# Reading the interface between a minibinder and a DUF2584 protein

Target, a DUF2584 family protein from Bacillota: MGMIIEFNWFMVVANENKILEEQENLFYTIKSEKRIYPIGFQIPLIVKEQGCIGMIKVLKTVINEKETRIYFNKTESFDMKSAVATHYYERYLDFKKREKEINP

Starting binder, 88 residues: DDDDDEVFRFVARLIYNLQIYMLSDGDDDARRRAIARAIIDFARESGSEANVIETDNGNIIVKFVLGGYVIIFYITPLKIRIYISPLQ

Predicted complex (target, then binder):
Amino acid sequence: MGMIIEFNWFMVVANENKILEEQENLFYTIKSEKRIYPIGFQIPLIVKEQGCIGMIKVLKTVINEKETRIYFNKTESFDMKSAVATHYYERYLDFKKREKEINP
Amino acid sequence: DDDDDEVFRFVARLIYNLQIYMLSDGDDDARRRAIARAIIDFARESGSEANVIETDNGNIIVKFVLGGYVIIFYITPLKIRIYISPLQ
Repeated sequence: MGMIIEFNWFMVVANENKILEEQENLFYTIKSEKRIYPIGFQIPLIVKEQGCIGMIKVLKTVINEKETRIYFNKTESFDMKSAVATHYYERYLDFKKREKEINP
Repeated sequence: DDDDDEVFRFVARLIYNLQIYMLSDGDDDARRRAIARAIIDFARESGSEANVIETDNGNIIVKFVLGGYVIIFYITPLKIRIYISPLQ
């Protein structure tokens, strides 16, 4: 049986309800499959079809056979209409488009 | 099962060593080529020759066999997706 691992440097969630707070200033989200994120680096937090809402720093991941729980801090908050938020969201969309062009 | 875990941990460790390339500013195509080169070199040092495919838009697929597994790295501007399956 095969296995898939995905290394991402954008944190993408379907909606903000997927971001849960376990303790003050300690957030997590759950992703299917085995997923790896940069540890100790700031990465953009993207809400699908809406925009970039800020930057996060991933603290640790808990990986099992079916899913990954990713713990993080929110390090910056953006207005989704701001220039910086728009920059990260447009970069994400451009990268996503290029991935789709080669992937069936 | 123990071999499966060992291969997966080894691949994950390789990817973590490459994370600095994915976060660096600079030419996106050059970054992806550097990552692909590092994976190719890793395969060769482990006794395997990698097959490499570059697409028109600059995405890169690197495939090799290691420890009874076929390992495929699918390198895009957005992510690296790794498929690991038994050779048989």

In the starting complex, the binder's fourth strand pairs with the target's backbone at M3, I5 and F7. The binder's first helix and the loop after it lie against target F7, W9, P38 and F41, while the loop at binder positions 77 and 78 meets the target helix bearing Y92, F95, R98 and E99.

All structures here are computed, and every statement about binding is a prediction drawn from those models, not a measurement. Substitutions are always in the binder, and each design is made from the best design so far.

## 1. F8I, I20T, R81I and P86V

Binder F8 and I20, in the first helix, rest on target M3 and I5 and on target F41, respectively. In the fourth strand, R81 forms salt bridges with target E6 and E33, and P86 grazes target M1 and G2.

For this variant, we'd expect weaker binding than the starting design's. I8 keeps only target M3, T20 has no steady partner, I81 cannot form salt bridges, and V86 remains marginal. Lost packing and lost charge pairing could both contribute.

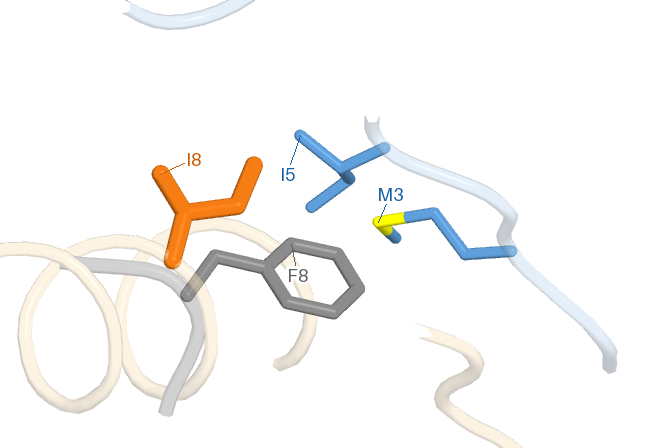
F8I beside target M3 and I5, with the old binder laid onto the new pose; close-ups show the old side chain in gray, the new in orange and target residues in blue. Only one of the repeated predictions is pictured each time, with dashes for its possible hydrogen bonds; the text follows the consensus of the predictions, so the two can differ.

## 2. I80L

Binder I80, in the fourth strand, makes a backbone hydrogen bond with target F7 and nestles against target F7 and W9.

The I80L variant is predicted to engage the target less strongly than the starting design. L80 keeps its F7 contacts but loses W9, and binder R81 loses its salt bridge to target E33. Leucine branches farther from the backbone than isoleucine, which may suit this strand position less well.

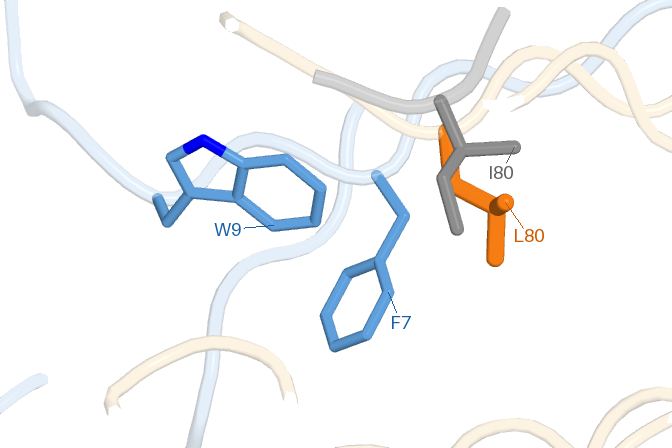
I80L with target F7 and W9.

## 3. N59P, P77I, L78K and K79R

Binder N59, in the second strand, touches target I102. In the loop, P77 meets target F95 and R98, and L78 sits among target F10, Y92, F95, K96 and E99. K79, opening the fourth strand, pairs with target E6 and E99.

Predicted affinity falls sharply, and the model cannot place the binder reliably, leaving no contacts to interpret. Proline may disrupt the strand, or lysine may sit poorly among aromatic rings, but neither is tested alone.

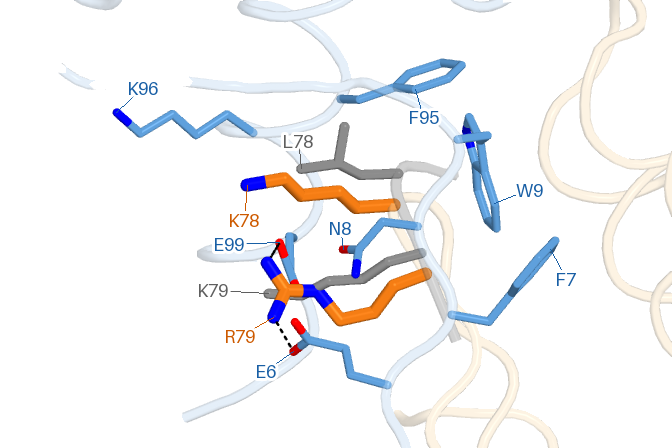
L78K and K79R with target E6, F7, N8, W9, F95, K96 and E99.

## 4. I80V

Binder I80, the strand residue against target F7 and W9, now becomes valine.

We'd expect binding on par with the starting design's, which remains the best design so far. V80 keeps both aromatic contacts and the backbone hydrogen bond. Valine, like isoleucine, branches at the beta carbon, so the contrast with leucine suggests that shape matters more than bulk here.

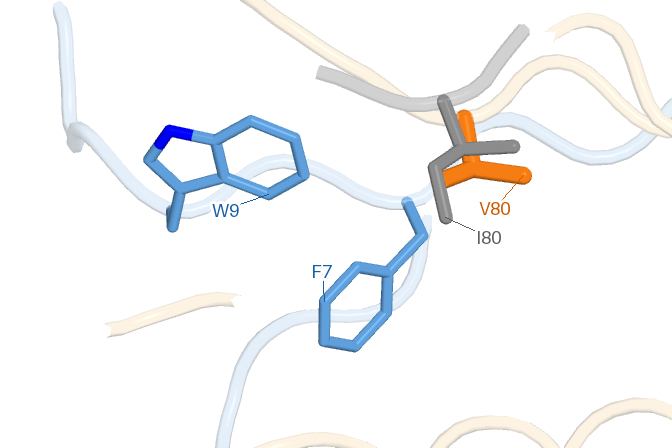
I80V with target F7 and W9.

## 5. L78V

Binder L78 reaches from its loop to target F10, Y92, F95, K96 and E99.

This variant is modelled to engage the target about as strongly as the starting design, and is not kept. V78 loses Y92 but retains the other partners, so reaching that tyrosine seems dispensable.

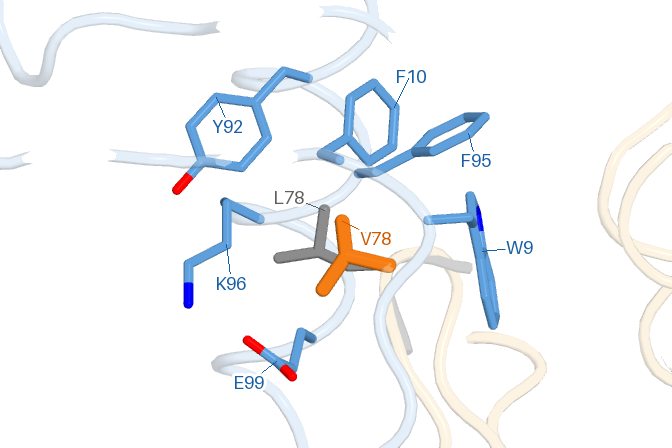
L78V with target W9, F10, Y92, F95, K96 and E99.

## 6. Y83H

Binder Y83, in the fourth strand, lies against target I4.

Predicted affinity increases, making this the best design so far. The smaller, more polar H83 still touches I4. Binder N57 gains a hydrogen bond to the backbone of target I102, but that bond also appears in designs 2 and 4, so the contacts do not explain the gain.

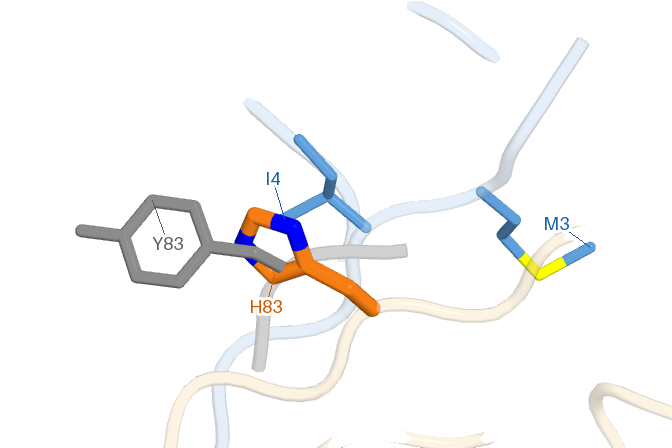
Y83H with target M3 and I4.

## 7. I20F

Binder I20, late in the first helix, leans on target F41.

We'd expect binding to match that of the Y83H design, which stays in place. F20 touches the same ring and finds no further partner, so its extra bulk apparently adds little.

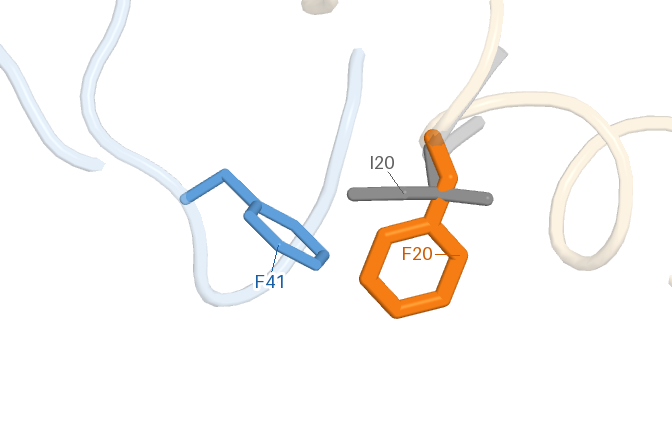
I20F with target F41.

## 8. A12V, Y16F, L78F and R81A

In the first helix, binder A12 brushes target I36 and Y16 touches target I39. L78 occupies its aromatic surroundings and makes a backbone hydrogen bond to target E99, while R81 pairs with target E6 and E33.

This variant is predicted to engage the target far less strongly than the best design so far. Both helix substitutions gain packing against I36, but F78 loses target K96 and E99, and A81 gives up the salt bridges. Removing R81 is a plausible cause, as in design 1, though crowding by F78 could also matter.

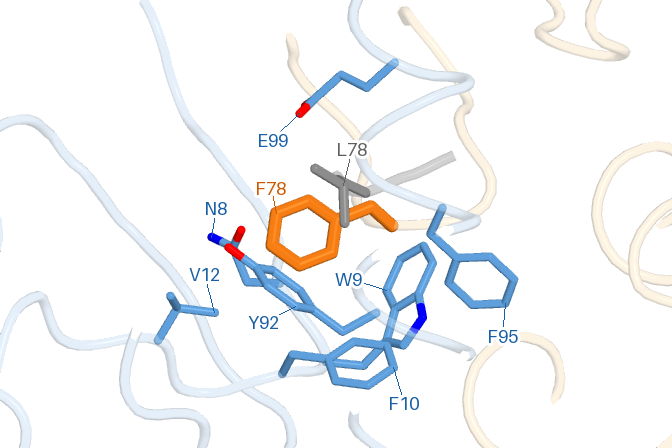
L78F with target N8, W9, F10, V12, Y92, F95 and E99.

## 9. I15L, N57L, P77L and I84V

Binder I15, in the first helix, touches target F7 and I36. Of the loop residues, N57 hydrogen-bonds to target I102, and P77 meets target F95, R98, E99 and I102. I84 pairs with the backbone of target M3.

Predicted affinity rises, and all four substitutions are carried forward. L57 lies along target R98 and E101, with a backbone hydrogen bond to the latter. L77 keeps F95 and R98 and adds a backbone hydrogen bond to target W9. L15 retains F7, and V84 retains the strand pairing. Replacing proline frees a backbone NH and may let the loop settle better, but no single substitution can be credited.

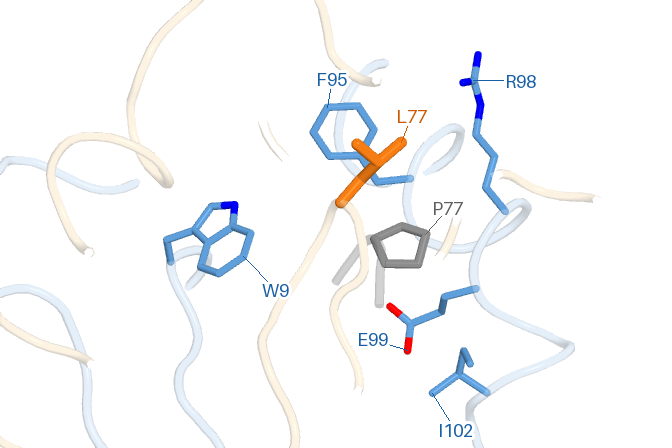
P77L with target W9, F95, R98, E99 and I102.

## 10. M22V

Binder M22, just past the first helix, covers target F7 and W9.

We'd expect binding on par with that of design 9, which remains the best design so far. V22 still reaches both rings, suggesting that a short hydrophobic side chain suffices.

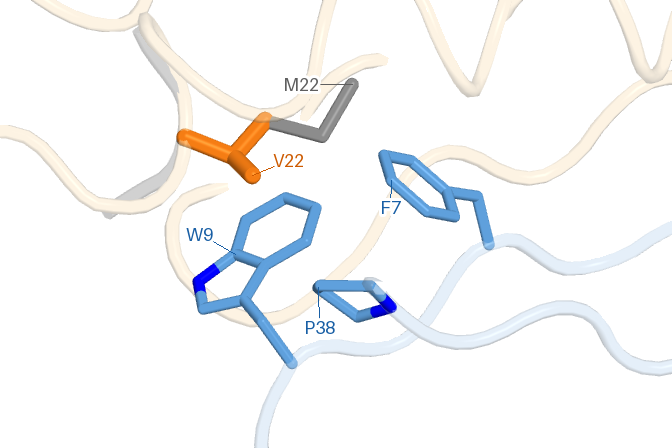
M22V with target F7, W9 and P38.

## 11. L23M

Binder L23, in the same loop, touches target W9, P38 and F41.

The modelled variant engages the target about as strongly as design 9 and is not kept. M23 loses W9 but holds P38 and F41, which may be enough for this position.

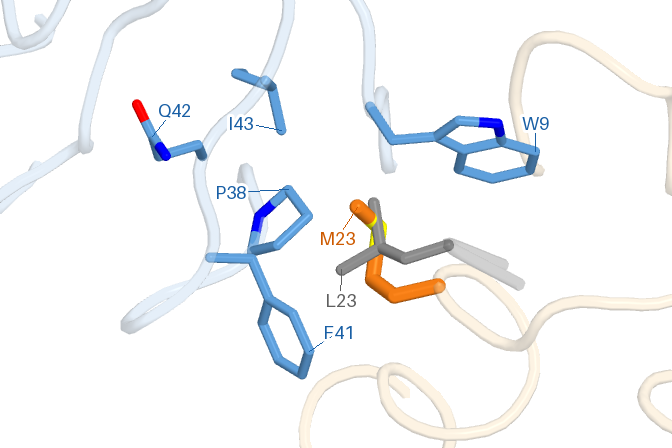
L23M with target W9, P38, F41, Q42 and I43.

## 12. Q19E, L23I, I61F and L78V

Binder Q19, in the first helix, touches target F7 and F41 and hydrogen-bonds to the backbone of target I39. L23 meets target W9, P38 and F41; I61, in the second strand, meets target I102; and L78 lies between target F10 and the helix bearing F95.

Predicted affinity decreases relative to design 9. E19 loses the hydrogen bond, plausibly because glutamate lacks glutamine's side-chain donor. I23 loses P38, F61 shifts to target E101, and V78 touches less of the helix. Since L78V alone made little difference earlier, the other substitutions, or their combination, are likelier causes.

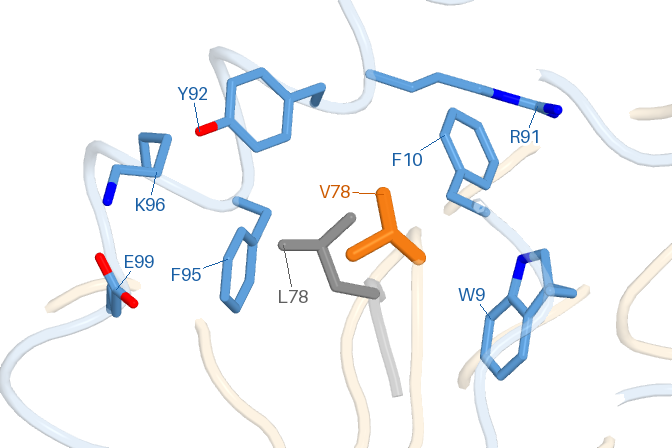
L78V with target W9, F10, R91, Y92, F95, K96 and E99.

## 13. D27M

Binder D27 sits in the loop after the first helix, without a steady target partner.

We'd expect stronger binding than design 9's, so D27M joins the best design so far. M27 reaches target W9 and F95 and makes a backbone hydrogen bond to target R91. Nearby, binder S24 gains target F10, P44 and R91, although D28 loses its salt bridge to R91. A flexible, nonpolar side chain probably covers these rings in a way aspartate cannot.

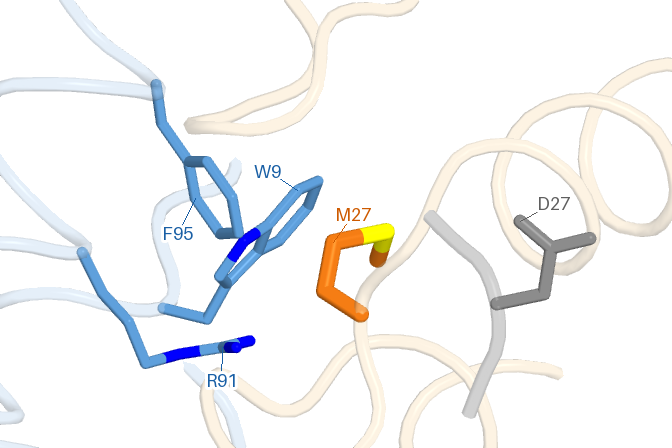
D27M with target W9, R91 and F95, the old binder laid onto the new pose.

## 14. G26E

Binder G26, next to M27, makes no lasting contact with the target.

This variant is predicted to engage the target less strongly than the best design so far. E26 finds no partner either, while binder S24 loses target F10 and Y16 loses target F7 and I36. The effect looks indirect: glycine may permit a loop shape that glutamate disfavors.

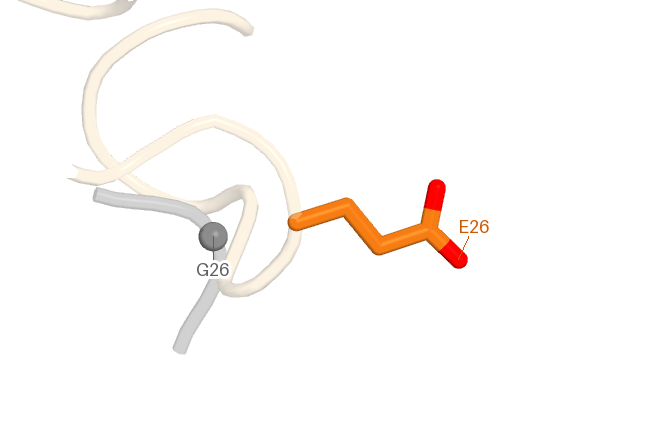
G26E, with the old binder laid onto the new pose and no target residue close enough to draw.

## 15. D4N, L23I, D56S and I80F

Binder D4, in the first helix, touches target M3. In the loops, L23 meets target P38 and F41, and D56 skims target E101. I80 pairs with the backbone of target F7 and rests on target W9.

Predicted affinity drops steeply relative to design 13. N4 and F80 keep their partners and S56 gains a hydrogen bond to E101, but I23 again loses P38, and binder L78 loses its backbone bond to W9. Phenylalanine at 80 lacks beta branching and may displace that neighboring loop, though the contacts do not single out a cause.

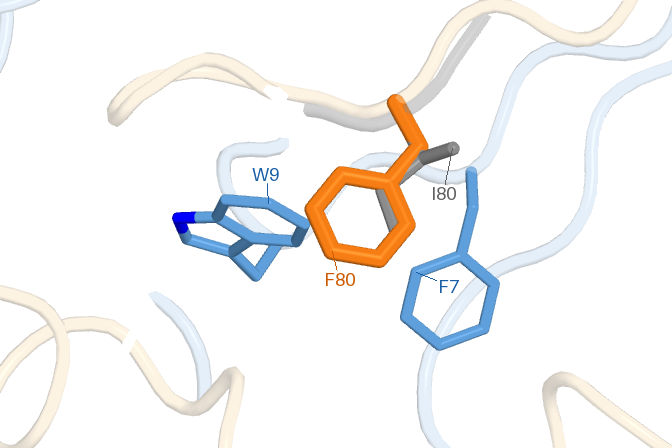
I80F with target F7 and W9.

## 16. Y16E, M27E, I39T and L78G

Binder Y16 covers target F7, I36 and I39, and M27 covers target W9 and F95. The binder's own I39, in its second helix, has no steady target contact. L78 touches target F10, Y92, F95 and K96.

We'd expect far weaker binding than design 13's. Neither glutamate holds a target contact, T39 still has none, and G78 keeps only a backbone hydrogen bond with target W9. Stripping nonpolar cover from several patches at once probably accounts for the loss.

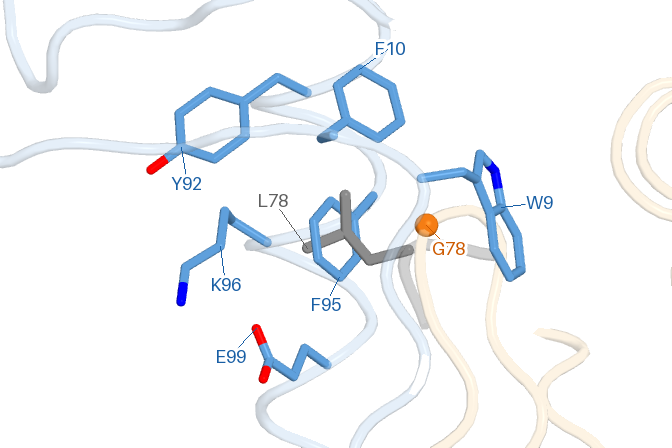
L78G with target W9, F10, Y92, F95, K96 and E99.

## 17. L78S

Binder L78 makes a backbone hydrogen bond to target W9, with its side chain against target F10, Y92, F95 and K96.

This variant is predicted to engage the target about as strongly as design 13, and leucine stays. S78 keeps F10 and gains a hydrogen bond to target E99, which may offset the lost packing. Despite its many neighbors, this position apparently does not require a large hydrophobic residue.

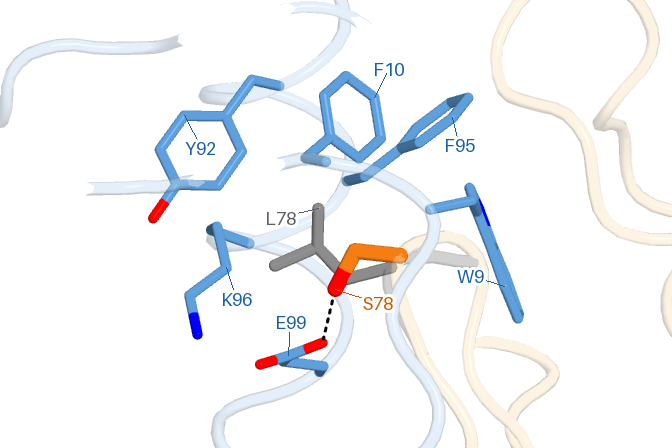
L78S with target W9, F10, Y92, F95, K96 and E99.

## What this target wants from a binder

Design 13 is the best overall, carrying I15L, D27M, N57L, P77L, Y83H and I84V. Its modelled interface is confident, and it is predicted to bind far more strongly than the starting design.

Final binder: DDDDDEVFRFVARLLYNLQIYMLSDGMDDARRRAIARAIIDFARESGSEANVIETDLGNIIVKFVLGGYVIIFYITLLKIRIHVSPLQ

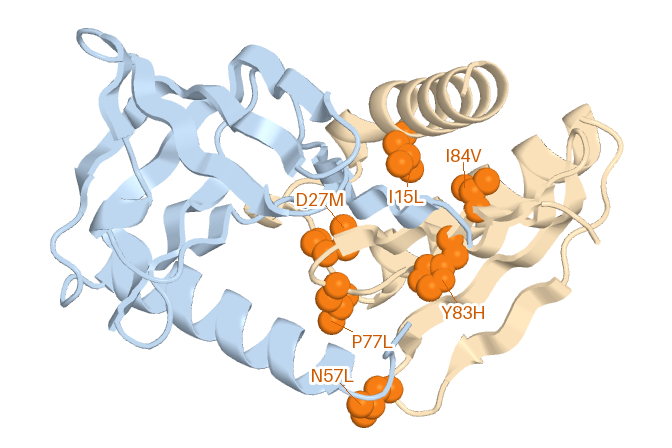
The final complex, with the target in pale blue, the binder in pale orange and side chains that differ from the start as orange spheres.

The predictions favor a binder strand whose positions 80, 82 and 84 pair with the backbone of target F7, I5 and M3. Along it, they favor beta-branched isoleucine or valine at 80, histidine over tyrosine at 83, and positive side chains at 79 and 81 facing target E6, E33 and E99, although those charges are never changed alone.

They also favor nonpolar cover for the target's aromatic surface: binder F8, L15 and Y16 along the first helix, hydrophobic residues at 20, 22 and 23, and especially methionine at 27 against target W9 and F95. Binder Q19 supplies a hydrogen bond, and leucines at 57 and 77 are supported as part of a group. Position 78 accepts leucine, valine or serine.

The clearest substitutions to avoid are I80L and G26E, each predicted to weaken binding by itself. Removing binder R81, placing acidic residues at 16, 19 or 27, and putting proline at 59 also look unfavorable, but that evidence comes mainly from designs with several substitutions.